# Fitting a helical minibinder to a bacterial histidine kinase

A tyrosine, with its aromatic ring and hydrogen-bonding tip, stood out on the surface of the target, a bacterial histidine kinase. Nearby lay a nonpolar patch of leucine, isoleucine and methionine, bordered by acidic side chains. An 87-residue minibinder covered this site with its first and third helices.

Target sequence: MNILVIDDDAAVRKFICTTLLREHHTVLEADNGKTGLQMLAQHPEVELMVTDLIMPEKEGIETIMEARQSHPDLKIVAMSGGGKVGPENYLVLADALGANVTLKKPFSAQELLLSLKFMA

Starting binder: SSEELKRRARKLLIVLESWLEEYKEKYKPASSGKDKDKYKRLVKKLKILIDLAKKIIRVADKDIERAEELFEEFEKEFKEFLKIKRQ

Predicted starting complex, target first:
């Protein structure tokens, strides 16, 4: 699959991208939602977007809303870090606003790949 | 479908009402001038969003096209709420 990965944490982004590359996916990277949406517009071959919900300039919720509006058939995985203030409400919002699957951080490579496998 | 739209609106409503209570209790007594204005704007937007979510739920079975228009308005207002929150 052609996959766009959006996460401002370079280590997490590298883990996700390495995992997906080992599974023979093609991966594009962005470190914020604004850049991610620009890449999504420039790369019509992208079939799946994996995005973090908590990002400095444009929250992942807003990224999901805009991506869904412009790409009705895009598959969207929303990730939420468990930070010191619980993010459970953000996963509920992501689902309600257009994400297909939600993942709670931290997650394993197997959990990531399983989320992709059941995405219909 | 009207059931799917209602499901989404109910989820949004639960989160928004929780946030409204949190902002009203947690930030009101500690607010400075600048921060007080921000939280006042956030509370005002949350009330608008809650009203929109309630309207979507009431209207979805009667007029799905109007409920979908209300959901689009909700999305627009929610983006404005997020912009305020980010400031």
């Amino acid at each position: 699959m052609n996959i766009l990965v959006i996460d401002d944490d370079a280590a997490v982004r590298k883990f996700i991208c390495t995992t997906l590359l080992r599974e023979h996916h093609t991966v594009l990277e962005a470190d914020n939602g604004k850049t991610g949406l620009q890449m999504l517009a420039q790369h019509p071959e992208v079939e799946l977007m994996v995005t973090d919900l908590i990002m400095p300039e444009k929250e992942g919720i807003e990224t999901i809303m805009e991506a869904r509006q412009s790409h009705p058939d895009l598959k969207i995985v929303a990730m939420s870090g468990g930070g010191k203030v619980g993010p459970e409400n953000y996963l509920v919002l992501a689902d309600a606003l257009g994400a297909n699957v939600t993942l709670k951080k931290p997650f394993s490579a197997q959990e990531l790949l399983l989320s992709l496998k059941f995405m219909a | 479908s009207s059931e799917e739209l209602k499901r989404r609106a109910r989820k949004l409503l639960i989160v928004l009402e929780s946030w409204l209570e949190e902002y009203k209790e947690k930030y009101k007594p500690a607010s400075s001038g600048k921060d007080k204005d921000k939280y006042k704007r956030l509370v005002k937007k949350l009330k608008i969003l809650i009203d929109l979510a309630k309207k979507i739920i009431r209207v979805a079975d009667k007029d799905i096209e109007r409920a979908e228009e209300l959901f689009e308005e909700f999305e627009k207002e929610f983006k404005e709420f997020l912009k305020i929150k980010r400031q």

All structures were computed, and the effects of mutations were inferred from predicted interfaces rather than measured. Each step mutated the binder and compared it with the reference, the best design so far. Mutations were carried forward only if the variant ranked higher. Residues belong to the binder unless assigned to the target.

## The nonpolar patch

Step 1 introduced R7→E, V15→E, F71→G and F78→N, which our model estimated to diminish binding greatly. No reliable pose emerged. R7 had formed a salt bridge with target D95, V15 had lain against target N89, V92 and L93, and both phenylalanines had touched target L97. Reversing a paired charge while removing so much nonpolar surface probably undermined both helices' contacts.

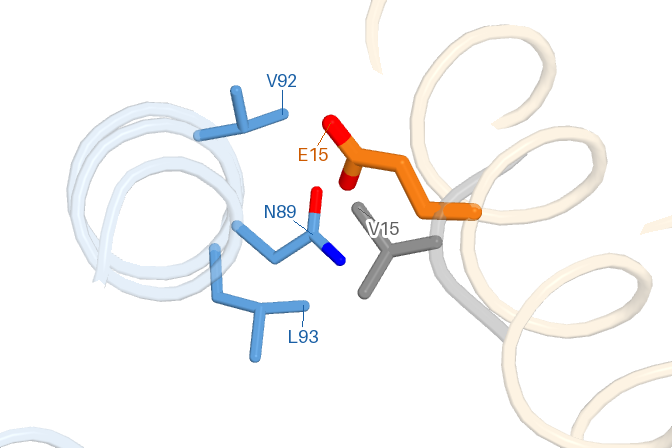
V15→E, overlaid on the earlier pose beside target N89, V92 and L93, with the old side chain gray, the new one orange and target residues blue. These views use one predicted model apiece and draw its polar contacts as dashes; the text goes by what most predictions agree on, which may be fewer bonds.

Step 2 combined E75→A, F78→I, K79→I and K85→R. The predicted verdict was a severely impaired binder, with no dependable placement. E75, F78 and K79 had all touched target M65, and K85 had hydrogen-bonded to target Y90. Reshaping three neighbors of one methionine may have been too much at once.

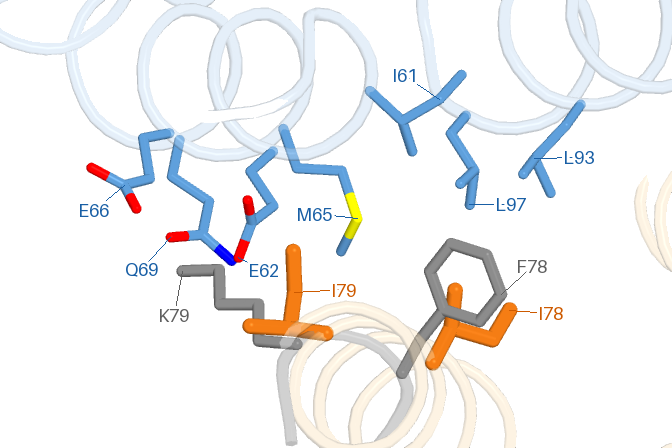
K79→I and F78→I near target I61, M65, E66 and L97.

After L16→S, E75→Q, F78→I and L82→F in step 3, predicted binding was stronger. Q75 still rested on target M65, while I78 kept that methionine and exchanged target I61 and L97 for L93. F82 reached target K58 and I61 as well as E62, which the leucine had touched. S16 stayed off the target, and V15 lost contact with target L93. The larger ring at 82 may have complemented the smaller residue at 78, although neither was tested alone. This variant became the reference.

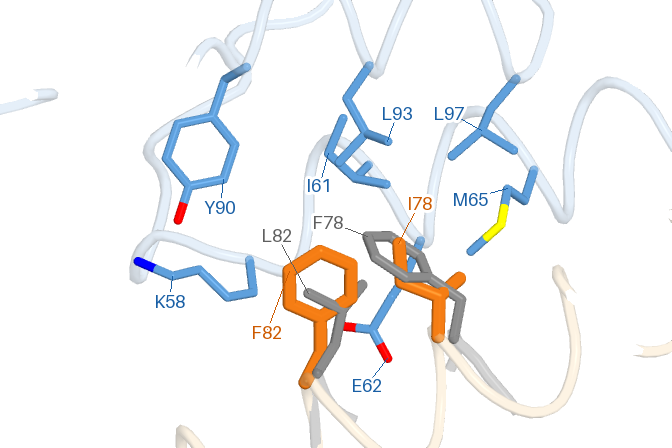
F78→I and L82→F among target K58, I61, E62, M65 and L93.

In step 4, evaluating K34→Y, I64→L, Q75→K and K85→L suggested poorer binding. Positions 34 and 64 remained outside the interface, and K75 added target L97 to its contact with M65. Leucine at 85 removed a close approach of like charges with target K58, but also the hydrogen bond to target Y90, and K79 stopped packing against target E66. The losses apparently outweighed the gains.

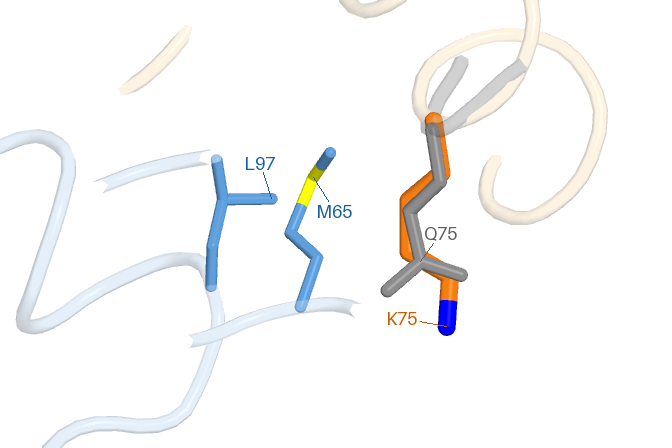
Q75→K beside target M65 and L97.

Step 5 made L12→F, S18→D, Y23→F and F71→Y, and our model estimated a steep fall in binding. It could not place the variant with confidence. Positions 18 and 23 had lacked stable contacts, but L12 had met target A96 and L97, and F71 had shared that leucine. A bulkier ring and an added hydroxyl may have crowded this nonpolar corner.

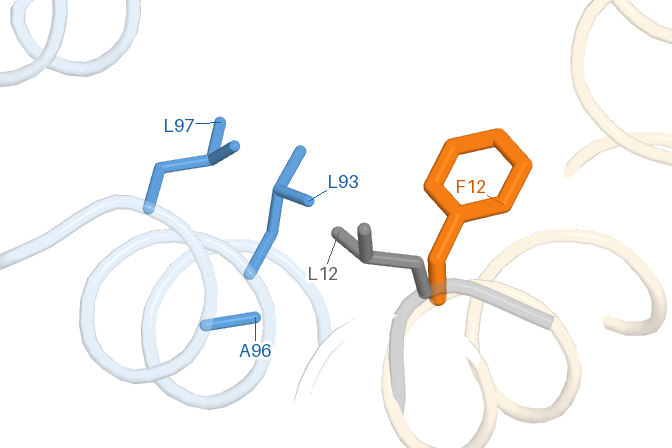
L12→F next to target L93, A96 and L97.

## The acidic rim and its neighbors

For step 6, with R8→H, L12→M, K79→E and F82→S, the computed verdict was a badly impaired binder of uncertain pose. R8 had hydrogen-bonded to the backbone of target A96, beside L12, and K79 had paired with target E66. Glutamate would face a like charge there, while serine could hardly replace the ring covering target I61.

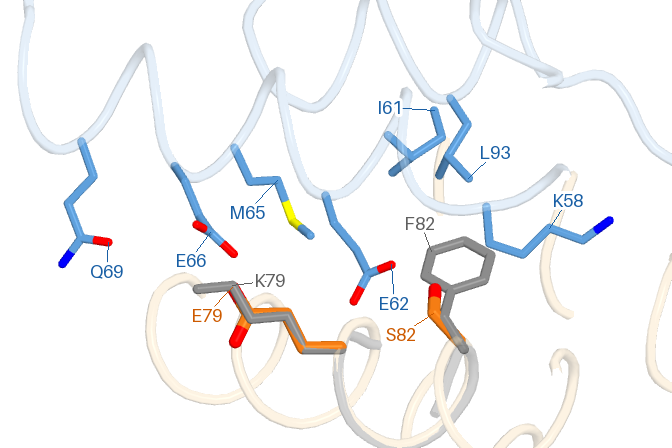
F82→S and K79→E, overlaid on the earlier pose near target I61, E62, M65 and E66.

Binding after E22→M, K44→N, A67→G and R86→H, in step 7, was predicted to be about the same. M22 gained a contact with target V85, while positions 44 and 67 touched nothing on the target. H86 gave up arginine's salt bridge with target E62, but packed against and hydrogen-bonded to target E59. The new contacts plausibly offset the old one, and the reference stood.

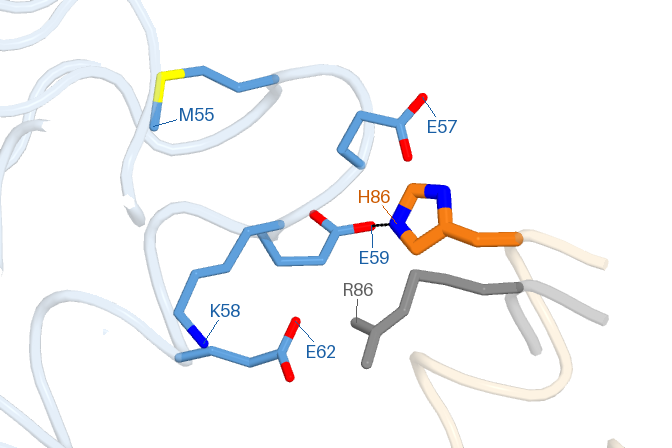
R86→H near target E57, E59 and E62.

Assessing K11→Y, E22→N, F82→K and K85→Q in step 8 suggested far poorer binding, and the pose became unreliable. Tyrosine could not reproduce the salt bridge from K11 to target D95, and the bond from position 85 to target Y90 was put at risk. Lysine at 82 might have suited target E62, but offered a charge where a ring had met target I61 and K58.

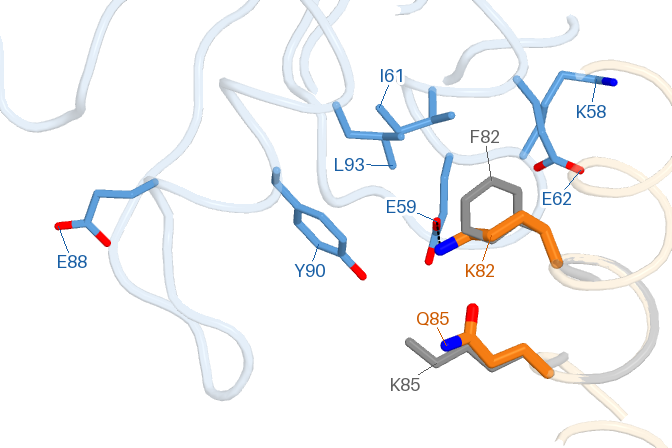
F82→K and K85→Q near target K58, I61, E62 and Y90.

Step 9 brought L12→P, K79→R, F82→M and R86→Q, which our model estimated to weaken binding sharply. No convincing complex formed. Proline lacks the backbone hydrogen that a helix needs, and probably distorted helix 1 opposite target A96 and L97. Meanwhile, all three residues that had met target E62 or E66 changed, so the cause could not be isolated.

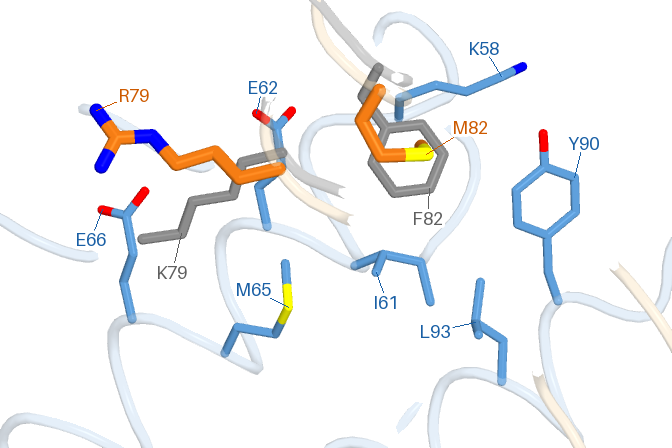
F82→M and K79→R, overlaid on the earlier pose near target I61, E62, M65 and E66.

The step 10 variant carried K11→M, L12→M, Q75→N and R86→L. Its predicted verdict was heavy impairment, without a trustworthy pose. Neutral residues at 11 and 86 could not form the salt bridges to target D95 and E62, and the shorter asparagine may have fallen short of target M65. Added hydrophobicity seemed a poor substitute for paired charges.

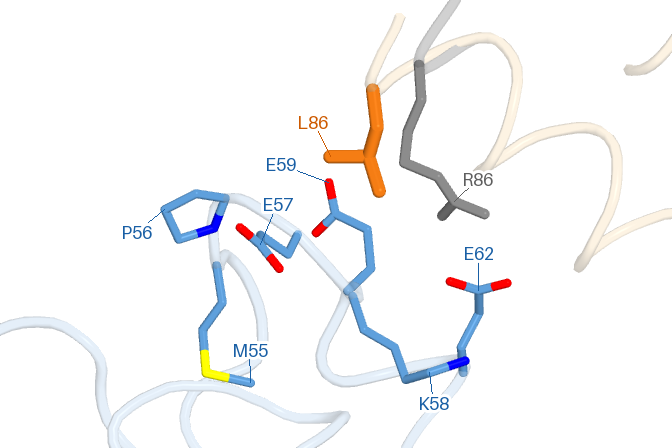
R86→L near target E57, E59 and E62.

With R8→K, V15→R, E22→Q and R86→V in step 11, modelled binding was much weaker, and the binder's position was unresolved. Compact V15 had rested on target V92, where a long, charged arginine would probably be hard to accommodate. The arginines that had bonded to target A96 and E62 were also replaced.

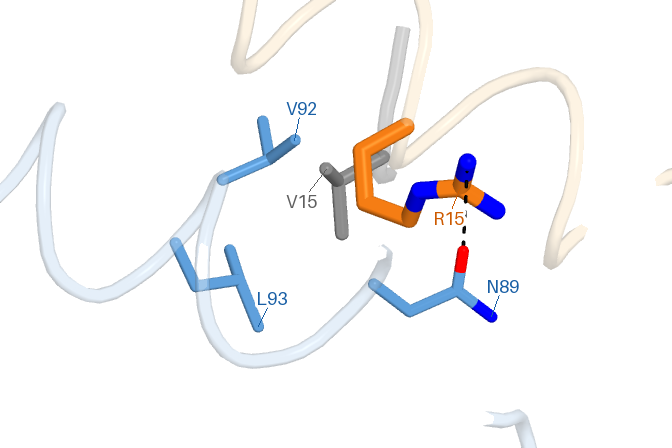
V15→R facing target N89, V92 and L93.

Step 12 tested K11→E, E22→N, F82→M and R86→A, and the calculation suggested far poorer binding. This time the contacts could be read. E11 still lay against target V92, but now brought a like charge close to target D95. M82 kept only target I61, A86 lost the bridge to target E62, and K79 no longer packed on target E66. N22 made no contact. Electrostatic pairing thus appeared to suffer at both ends of the site.

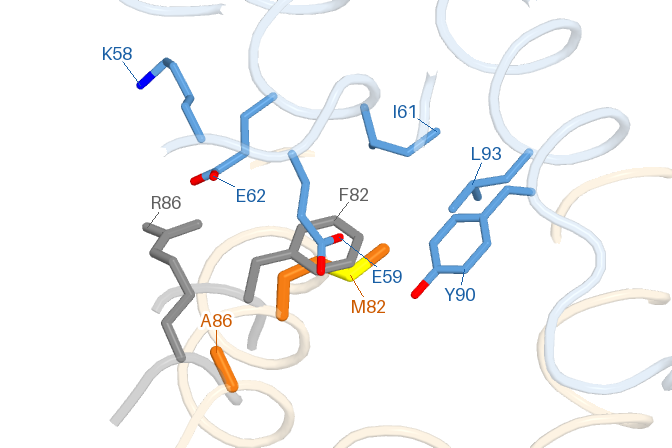
F82→M and R86→A near target K58, I61 and E62.

## The periphery and the face of helix 1

Our model estimated that E22→M, S31→K, D35→E and R58→E, in step 13, left binding essentially unchanged. None of these positions held a steady target contact before or after. Even M22 did not repeat its earlier contact with target V85, suggesting that the interaction was marginal. The mutations were not kept.

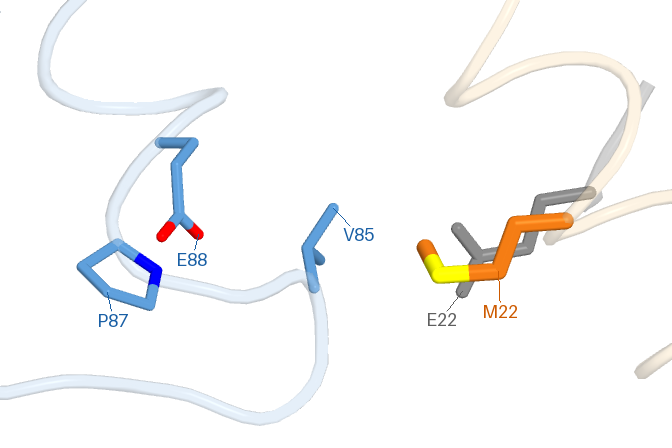
E22→M near target V85, P87 and E88.

Step 14 joined R8→H, K11→Q, I78→R and K79→A. The computed verdict was a greatly impaired binder that lacked a credible pose. The charges that had paired with target D95 and E66 were gone, and histidine was probably too short to reach the backbone of target A96. Arginine at 78 also put a charge where isoleucine had met nonpolar target M65 and L93.

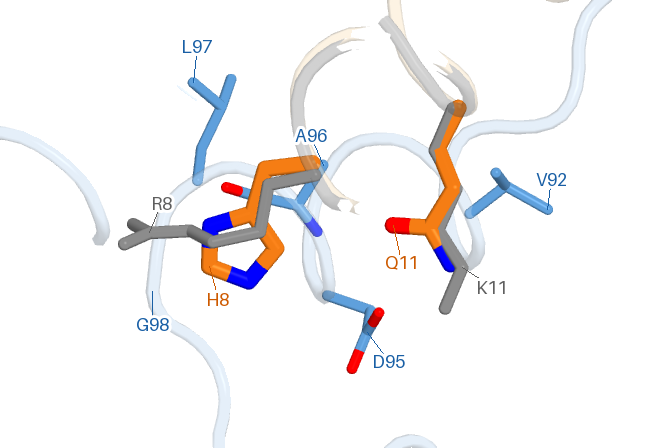
K11→Q and R8→H, overlaid on the earlier pose near target V92, D95 and A96.

Following R8→K, S18→D, F82→M and K85→L in step 15, expected binding was weaker. K8 still touched target A96 but lost the backbone hydrogen bond, and D18 only grazed target N89. M82 again retained just target I61, L85 merely brushed target Y90 instead of bonding to it, and K79 lost its packing on target E66. Even chemically similar replacements, such as lysine for arginine, could shed specific interactions.

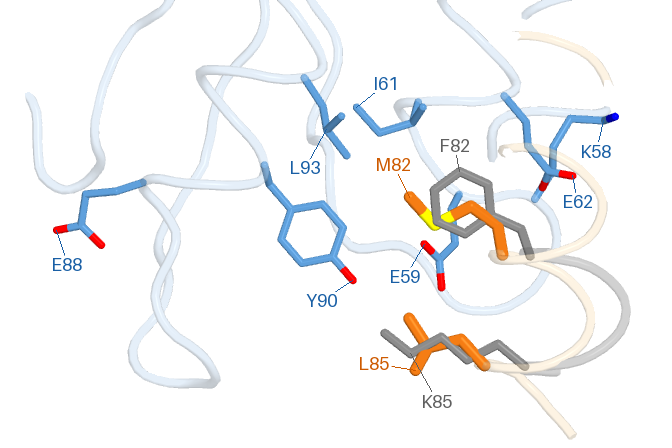
F82→M and K85→L near target K58, I61, E62 and Y90.

In step 16, modelling I14→Y, S18→N, K26→A and K44→N suggested better binding. None of the four old residues had held a steady target contact. N18 now hydrogen-bonded to target N89, and Y14 lightly touched target N89 and V92, while A26 and N44 stayed clear. V15 regained target L93, and R86 added a hydrogen bond to the backbone of target E57. Two asparagine amides can pair as donor and acceptor, making N18 a plausible but unproven source of the gain. All four mutations entered the reference.

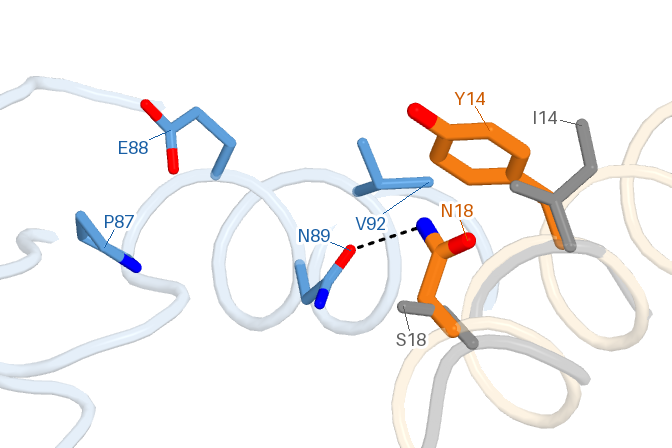
S18→N and I14→Y beside target N89 and V92.

Step 17 applied K11→A, E22→M, E77→H and K83→R, which our model estimated to reduce binding. A11 lost the salt bridge to target D95 and scarcely reached target V92 and A96. In the new reference E22 had hydrogen-bonded to target N89, and methionine traded that bond for contact with target V85. V15 lost target L93, while positions 77 and 83 made no contacts. The missing polar interactions were the likeliest explanation.

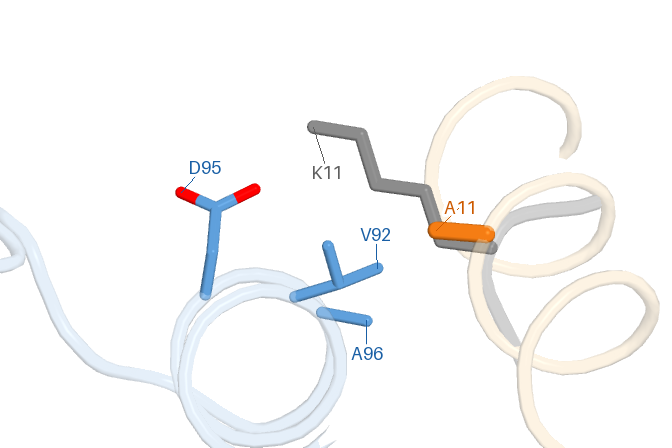
K11→A opposite target V92, D95 and A96.

For L12→D, V15→I, Q75→H and K79→R in step 18, the predicted verdict was severe impairment, with no secure pose. Aspartate would press a charge against target A96 and L97, where leucine had packed. That likely cost obscured the milder changes facing target V92, M65 and E66.

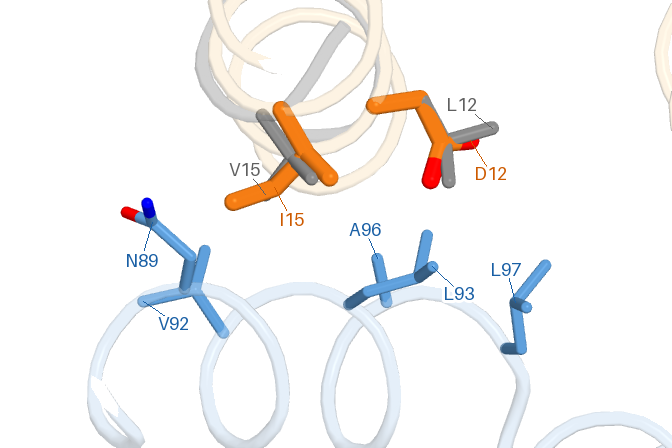
V15→I and L12→D along target V92, L93, A96 and L97.

After R8→S, F71→Y, K79→E and F82→W in step 19, predicted binding was far weaker, and the model found no reliable arrangement. Serine lacked arginine's reach toward target A96, and E79 would repel target E66. Tyrosine added a hydroxyl near target L97, and tryptophan may have overfilled the space beside target E59, I61 and E62.

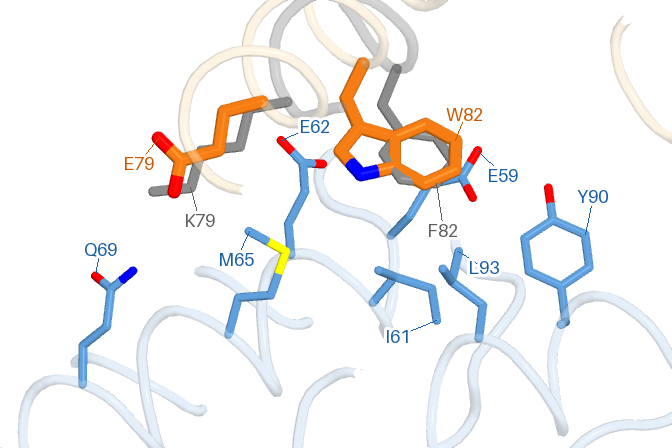
F82→W and K79→E near target E59, I61, E62 and M65.

## The whole interface

The best design came from step 16 and carried I14→Y, L16→S, S18→N, K26→A, K44→N, E75→Q, F78→I and L82→F. It ranked far above the starting binder, with a confidently predicted interface.

Final binder: SSEELKRRARKLLYVSENWLEEYKEAYKPASSGKDKDKYKRLVNKLKILIDLAKKIIRVADKDIERAEELFEEFQKEIKEFFKIKRQ

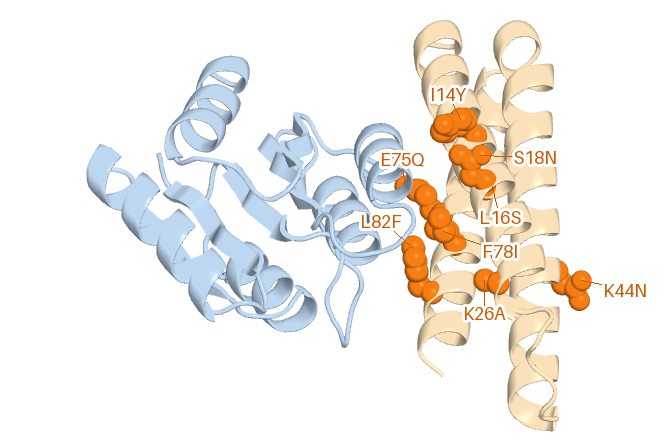
The final complex, with the target pale blue, the binder pale orange and the side chains that differ from the start as orange spheres.

Because mutations always came in groups, preferences at single positions remained inferences. The predictions favored a nonpolar center: L12 and F71 against target L97, compact V15 against target V92 and L93, I78 against target M65 and L93, and F82 over target I61, with Q75 flanking the methionine. W19 lay against target N89, Y90 and L93, but was never varied.

Around that center, they favored long basic residues: K11 for target D95, K79 for target E66, R86 for target E62, and K85 for target E59 and the hydroxyl-bearing Y90. Histidine at 86 appeared tolerable in one combination. Hydrogen-bonding side chains completed the rim, with R8 reaching the backbone of target A96, and N18 and E22 meeting target N89.

The predictions disfavored charges at 12, 15 or 78, proline within helix 1, acids facing target D95 or E66, and replacements for the phenylalanines at 71 and 82. Overall, they favored closely fitted nonpolar side chains inside a border of positive charges and hydrogen bonds.